# Minibinder mutations at a helix and glycine-rich loop of a bacterial response regulator

A binder at this site had to grip two very different surfaces. One was a helix presenting small and branched nonpolar side chains beside an arginine. The other was a set of loops rich in glycine, which has no side chain and offers mainly backbone for contact. The target was a response regulator from Chitinophagaceae, possibly one domain of the full protein, and the binder had 70 residues. All structures and binding outcomes here were computed predictions, and none was measured experimentally.

Target sequence: MNNELKILAVGYNEAIMEVILRLLNKQEGWSGKVALSRDAAESLFRSEPFDAVLLCAGVSKEEGQELRELFKQLHPQAKVIRHYGGGSGLLENEIRAAFEHNK

Starting binder: SILARFYLSLLENMRENIPPAHAERIRREIRRIAAESENPAEDFVRLFEREIGFSKEDLDQLFRAWLASQ

The predicted pose of the binder on its target:
């Protein structure tokens, strides 16, 4: 079985998040899901193992910090990334940078 | 100036993800392009590809969703 990177994208603008989901699922070796509310994000994160969480459009700096603390408590290995912009190039670079360690 | 309104709206929806000073620079460029550019549609796309990373395909998808919501 392929070692897929499982990514949860949290964001509250449905149209923007539809673009994000498409881009995540187009990337080789990645599998994405979207949460359109805080409650959905927490529920999904508790029910499935995610390697990364993207904090996207609509997630305030304060809420993002709260989610980061919660997700790190639940899964210390998960990377929590604030997504800048929306394009596939930025998205890939942000995720890749979070996982780049001596390899 | 419907395109300028779309791009300003898109930028506002991403406000929490873009440093405020950077967002202000982009907002000024949107207004300059709308007022001064000989080819504003292309210049908006180049701006957002360069500064935010949306492709033209992404922007077309977002524009259609925005139009439907007006």
């Amino acid at each position: 079985m392929n070692n897929e990177l499982k990514i949860l994208a949290v964001g509250y603008n449905e149209a923007i998040m539809e673009v994000i989901l498409r881009l995540l699922n187009k990337q080789e070796g990645w599998s994405g899901k979207v949460a359109l509310s805080r409650d959905a994000a927490e529920s999904l994160f508790r029910s499935e193992p995610f390697d990364a969480v993207l904090l996207c459009a609509g997630v305030s700096k304060e809420e993002g910090q709260e989610l980061r603390e919660l997700f790190k408590q639940l899964h210390p290995q998960a990377k929590v990334i604030r997504h800048y912009g929306g394009g596939s190039g930025l998205l890939e670079n942000e995720i890749r940078a979070a996982f780049e360690h001596n390899k | 100036s419907i395109l300028a309104r779309f791009y300003l709206s898109l930028l506002e929806n991403m406000r929490e993800n873009i440093p405020p000073a950077h967002a202000e620079r982009i907002r000024r460029e949107i207004r300059r392009i709308a007022a001064e550019s000989e080819n504003p549609a292309e210049d908006f796309v180049r701006l957002f590809e360069r500064e935010i990373g949306f492709s033209k395909e992404d922007l077309d998808q977002l524009f259609r969703a925005w139009l439907a919501s007006q």

In the starting model, binder Leu10, Phe54 and Leu62 together covered target Ala15, Ile16 and Val19, while binder Glu57, Asp58 and Gln61 engaged target Arg22. The binder loop after helix 1 lay against the target's loops. Each variant was built from the current lead, initially this design, and compared with it. All mutations were in the binder.

## 1. E16Y + E51N

With E16Y + E51N, predicted binding was stronger, and the variant became the lead. Like the glutamate it replaced, binder Tyr16 touched target Val59 and Ser60 and made a backbone hydrogen bond to Arg82, but it also reached Gly58. A broad ring plausibly covered this loop better than a carboxylate. Binder position 51, in helix 3, had no persistent contact before or after, although its contribution was not isolated.

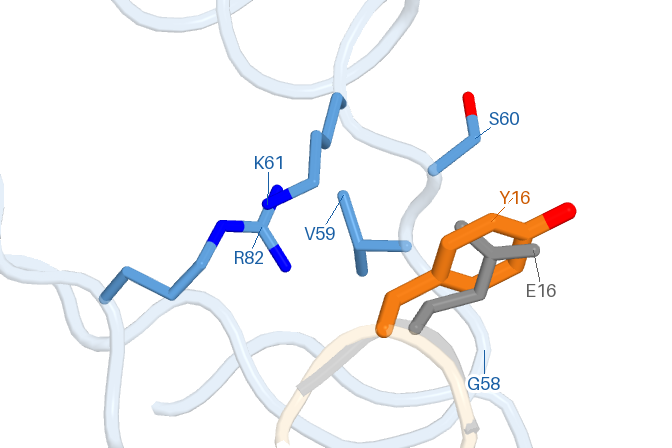
E16Y near target Gly58, Val59, Ser60 and Arg82, with the old side chain gray, the new one orange and target residues blue. Dashes in these pictures mark polar contacts in a single prediction; the discussion ignores those that don't recur across predictions.

## 2. I52D + L62F

The I52D + L62F variant was expected to be a far weaker binder, and no reliable complex emerged. Binder Ile52 had rested on target Gly85, with a main-chain hydrogen bond to Gly86, while binder Leu62 in helix 4 had covered Ala15, Ile16 and Val19. Either a charge against the glycine loop or a bulky ring against the helix could have been responsible.

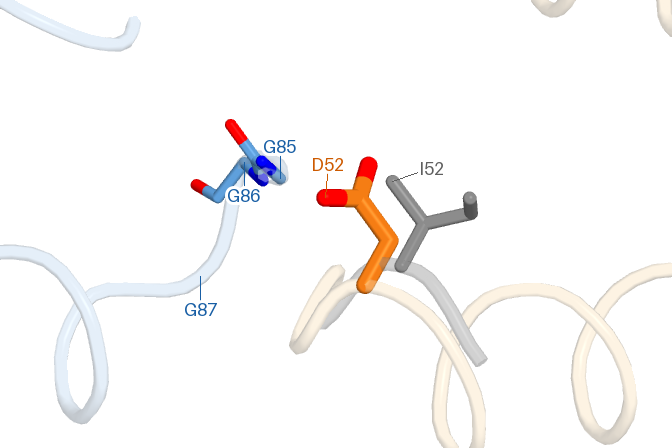
I52D, overlaid on the earlier design's pose, beside target Gly85, Gly86 and Gly87.

## 3. L10M + Y16H

L10M + Y16H left predicted binding essentially unchanged and was not adopted. In helix 1, binder Met10 touched target Ile16 as leucine had. Binder His16 lost Gly58 but kept the other contacts of tyrosine, and binder Pro19 and His22 gained contacts with target Tyr84. A smaller ring appeared tolerable at position 16, at least in this pairing.

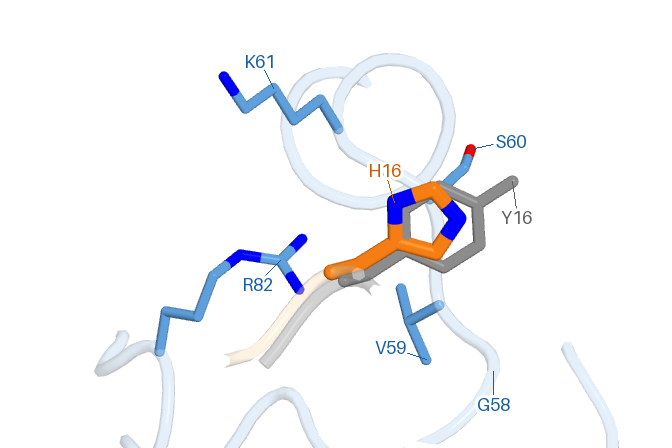
Y16H beside target Gly58, Val59, Ser60 and Arg82.

## 4. N13Q + R15K

The variant carrying N13Q + R15K was expected to be a stronger binder and took over as lead. Binder Asn13, in helix 1, had only grazed the target, whereas Gln13 hydrogen-bonded to the target's own Asn13. The extra methylene probably brought the amide within reach. Binder loop position 15 made no lasting contact as arginine or lysine, but the two effects were not separated.

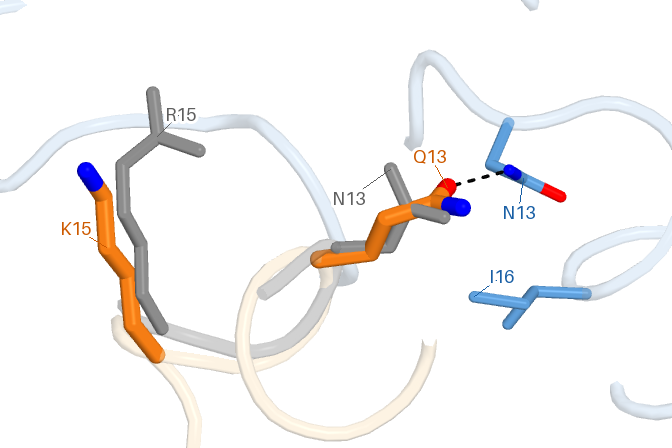
N13Q and R15K, with target Asn13 and Ile16.

## 5. N17Q + F54G

Predicted binding fell sharply with N17Q + F54G, and the binder could not be placed with confidence. Binder Asn17 had hydrogen-bonded to the backbone of target Leu55, His83 and Gly85 and touched Cys56, an arrangement that a longer amide might not fit. Glycine at binder position 54 also removed the ring that had lain against target Val19 and Gly86.

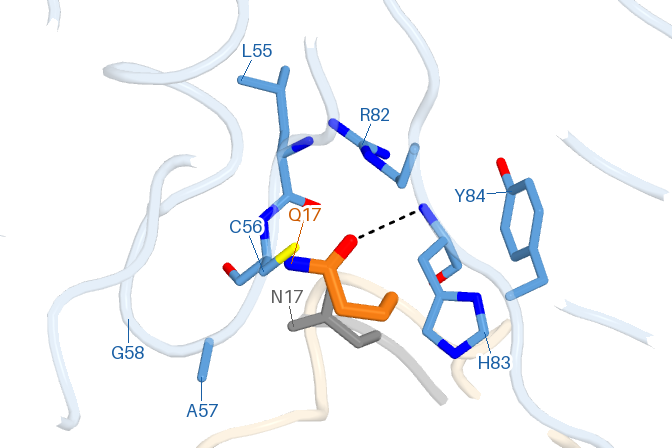
N17Q among target Leu55, Cys56, His83 and Tyr84.

## 6. Y16D + E36Y

Y16D + E36Y gave weaker predicted binding and was set aside. Binder Asp16 retained only target Ser60, losing Gly58, Val59 and the backbone bond to Arg82. A short, charged side chain seemed a poor substitute for the ring. Binder position 36, in helix 2, formed no regular contact in either form.

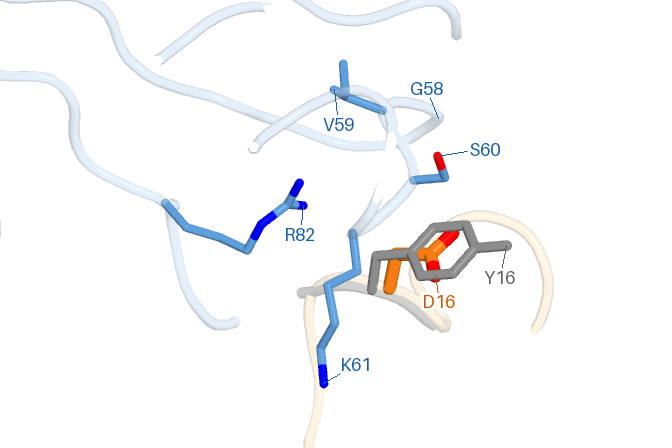
Y16D near target Gly58, Val59, Ser60 and Arg82.

## 7. Q13R

Q13R alone was expected to make a weaker binder, so glutamine stayed. Binder Arg13 lost the hydrogen bond to target Asn13 and merely brushed the surface. New contacts from binder Asn17 to target Ala57 and His83 did not compensate. With asparagine apparently too short and arginine long and charged, the site seemed to suit a mid-length amide.

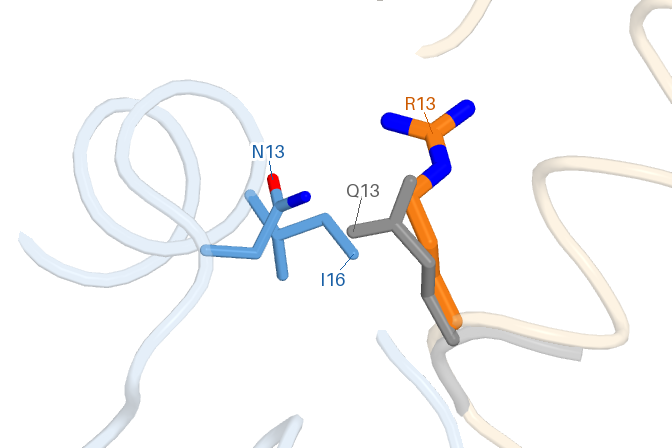
Q13R beside target Asn13 and Ile16.

## 8. F54L + L62D

For F54L + L62D, predicted binding was much weaker, with no dependable binding geometry. Aspartate at binder position 62 would have put a charge against nonpolar target Ala15, Ile16 and Val19, a likely penalty. The simultaneous loss of the binder's Phe54 ring may also have mattered.

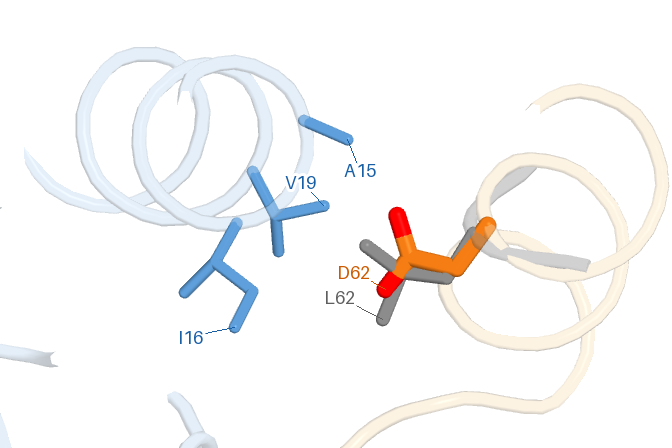
L62D, overlaid on the earlier design's pose, facing target Ala15, Ile16 and Val19.

## 9. I18V

I18V made no appreciable difference to predicted binding, and the lead was retained. Both side chains at this binder loop position only skimmed target Tyr84, so removing one carbon probably cost little. Binder Asn17 gained a hydrogen bond to the backbone of target Ala57 without evident benefit.

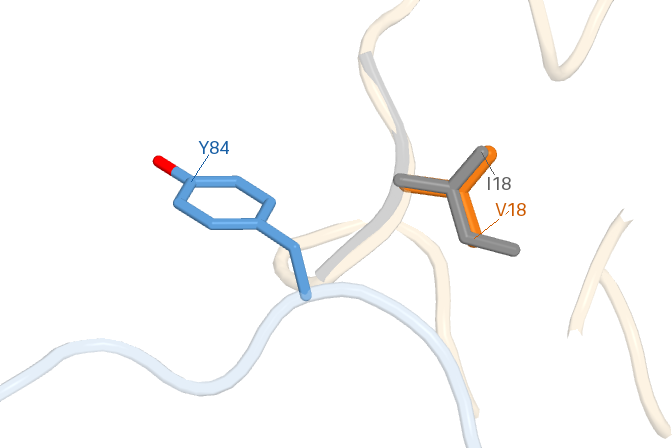
I18V next to target Tyr84.

## 10. I52Q + A65N

I52Q + A65N was expected to be a much weaker binder, and its placement on the target was uncertain. Binder Ile52 had lain on target Gly85, with main-chain bonds to Gly86 and Gly87, while binder Ala65 in helix 4 had lightly touched Ala15. Both mutations put larger or more polar groups near the interface, and either could have disturbed it.

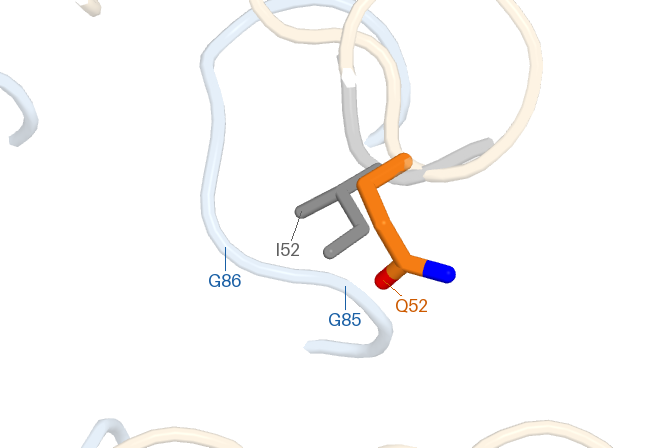
I52Q near target Gly85 and Gly86.

## 11. I52Q + D58E

Combining I52Q with D58E weakened predicted binding, and neither was kept. Binder Gln52 barely reached the glycine loop and lost the main-chain bonds. In helix 4, binder Glu58 still touched target Val19 but traded the Arg22 salt bridge for hydrogen bonds to Ser88. Binder Phe54 also lost Val19, and scattered new contacts did not offset the changes. Because a complex still formed in the model, I52Q alone seemed unlikely to explain the larger loss in variant 10.

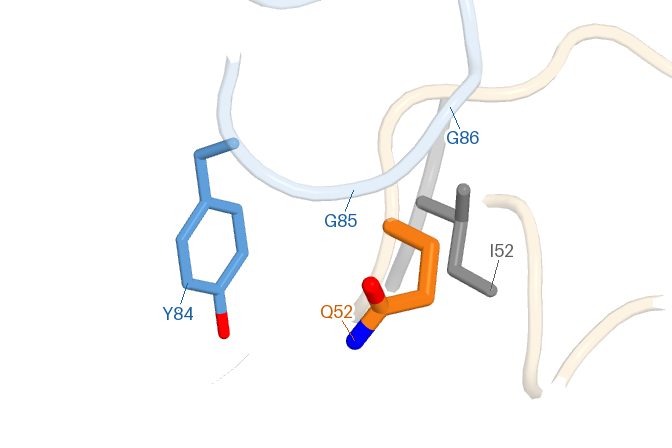
I52Q beside target Tyr84, Gly85 and Gly86.

## 12. F54Y

The single mutation F54Y strengthened predicted binding and gave a new lead. Binder Tyr54 left target Val19, lay against Gly86 and Gly87, and hydrogen-bonded to the Gly86 backbone. Its hydroxyl plausibly suited the exposed peptide groups there. Binder Gln13, Asn17 and Ile18 gained packing on target Ile16, Gly85 and Tyr84, respectively. Binder Ile52 lost its glycine-loop contacts, which were evidently dispensable in this setting.

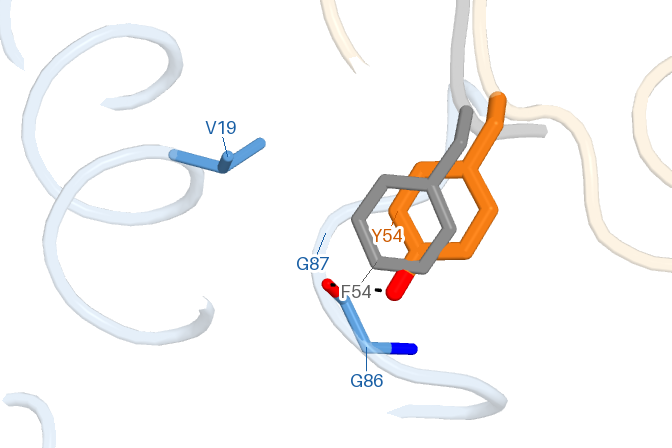
F54Y with target Val19, Gly86 and Gly87.

## 13. H22E + D43E

Predicted binding was weaker with H22E + D43E, which was discarded. Binder His22, in helix 2, had hydrogen-bonded to target Tyr84, whereas Glu22 hardly reached it. Binder Ile18 and Asn51 also lost contacts with that tyrosine. Binder position 43, in helix 3, had no steady contact either way, making the histidine's removal the likelier cause.

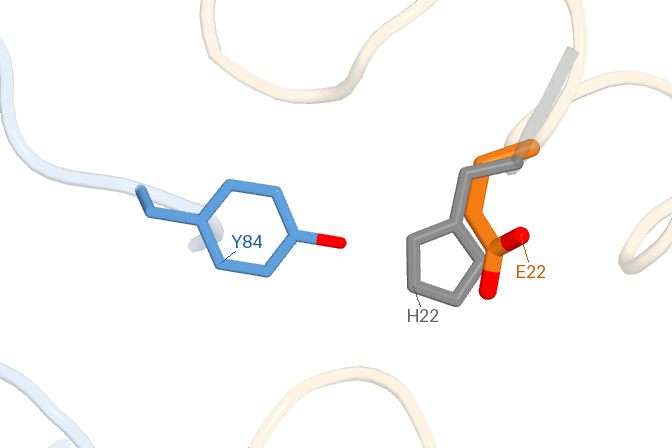
H22E next to target Tyr84.

## 14. M14L + E49H

The M14L + E49H variant was expected to be a stronger binder and became the lead. At binder position 14 in helix 1, packing moved from target Gly85 to Gly86. Position 49, in helix 3, had no sustained contact before or after, and binder Ile18 and Asn51 lost their contacts with target Tyr84. Leucine may have fitted the loop better, but the contacts did not clearly explain the gain.

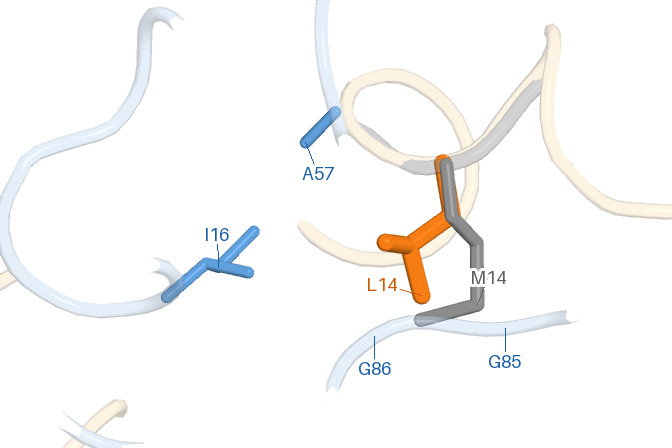
M14L near target Ile16, Gly85 and Gly86.

## 15. L14M + Y54F

The double reversion L14M + Y54F made predicted binding far weaker and was rejected. Binder Met14 returned to target Gly85, and binder Phe54 touched Gly86 without hydrogen-bonding to it. Binder Asn17 lost its packing on Gly85, while Ile52 regained a main-chain bond to Gly86. The result supported the value of Leu14 and Tyr54 together, since the binder's His49 was still present.

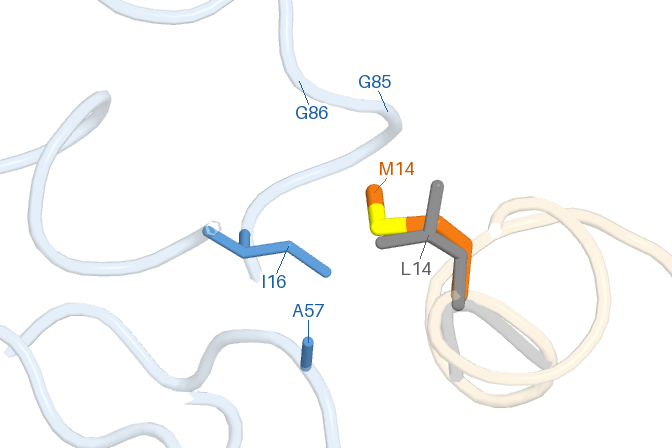
L14M near target Ile16, Gly85 and Gly86.

## 16. Y54R + A65L

With Y54R + A65L, the design was expected to be a far weaker binder, and no credible pose was found. Arginine replaced the binder ring that had packed on and hydrogen-bonded to target Gly86 with a flexible, charged chain. Leucine at binder position 65 might separately have crowded target Ala15.

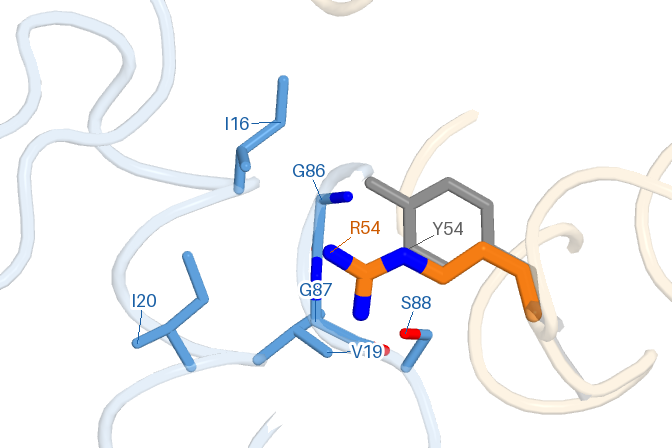
Y54R, overlaid on the earlier design's pose, near target Val19, Gly86, Gly87 and Ser88.

## 17. N17H + D58L

N17H + D58L greatly weakened predicted binding and left the complex poorly defined. Histidine may have been too bulky to reproduce the bonds from binder Asn17 to the backbone of target Leu55 and His83. Leucine at binder position 58 could not form the salt bridge with target Arg22. The two losses could not be disentangled.

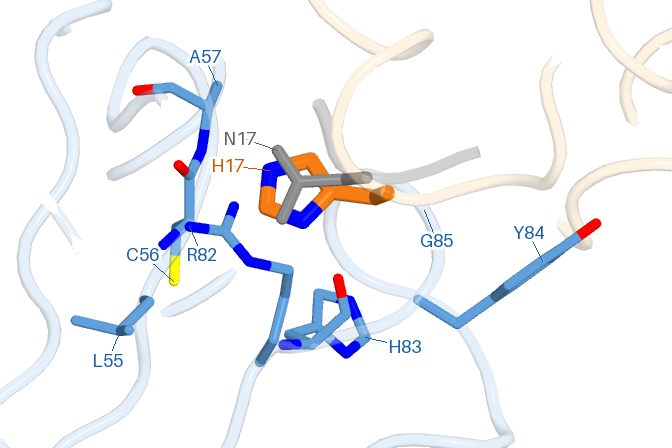
N17H, overlaid on the earlier design's pose, among target Leu55, Cys56, His83 and Gly85.

## 18. L14Y + Y16D

Predicted binding was far weaker for L14Y + Y16D, and the lead stood. Binder Tyr14 packed on target Gly85 instead of Gly86, and binder Asp16 again touched only Ser60. Binder Asn17 lost its contacts with target Cys56 and Gly85. The drop exceeded that of variant 6, hinting that the large ring at position 14 added to the cost, although the backgrounds differed.

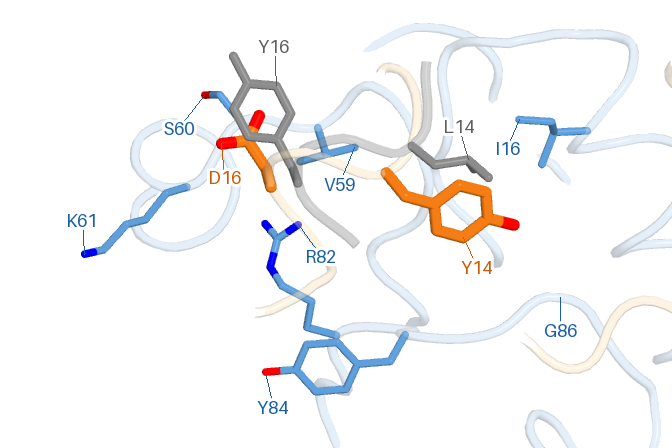
L14Y and Y16D, with target Ile16, Val59, Ser60, Arg82 and Gly86.

## The best design and what the target favored

Variant 14 was the best overall and was expected to be a far stronger binder than the start, with a confidently modelled interface. It carried N13Q + M14L + R15K + E16Y + E49H + E51N + F54Y.

Final binder: SILARFYLSLLEQLKYNIPPAHAERIRREIRRIAAESENPAEDFVRLFHRNIGYSKEDLDQLFRAWLASQ

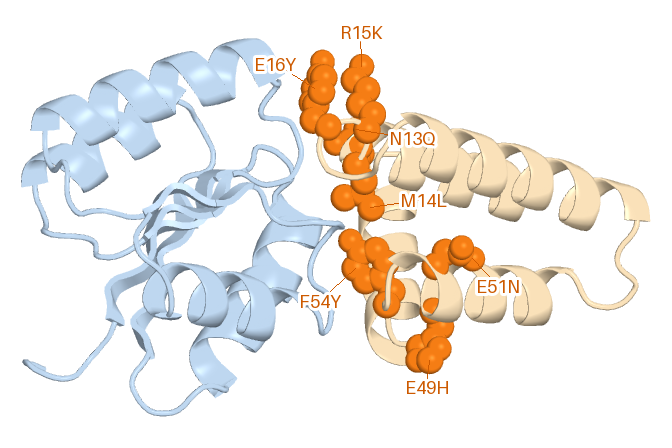
The final complex, with the target pale blue, the binder pale orange and side chains that differ from the start as orange spheres.

The predictions favored neutral side chains that packed against the target's loops or hydrogen-bonded to them. The clearest evidence, from single mutations, supported binder Tyr54 at the target Gly86 backbone and binder Gln13 at target Asn13. Paired mutations pointed to a ring at binder position 16 over target Val59 and Ser60, leucine at 14 against Gly86, a compact asparagine at 17 for the Leu55 and His83 backbone, and histidine at 22 for Tyr84.

On the target helix, they favored keeping aliphatic binder residues at 10 and 62 over the nonpolar patch around Ile16, and Asp58 paired with target Arg22, with binder Gln61 alongside. Changes to avoid were arginine at binder position 13 and, on the less certain evidence of pairs, acids at 16, 22 or 62, polar replacements for Ile52, larger residues at 17 or 65, and loss of the ring at 54.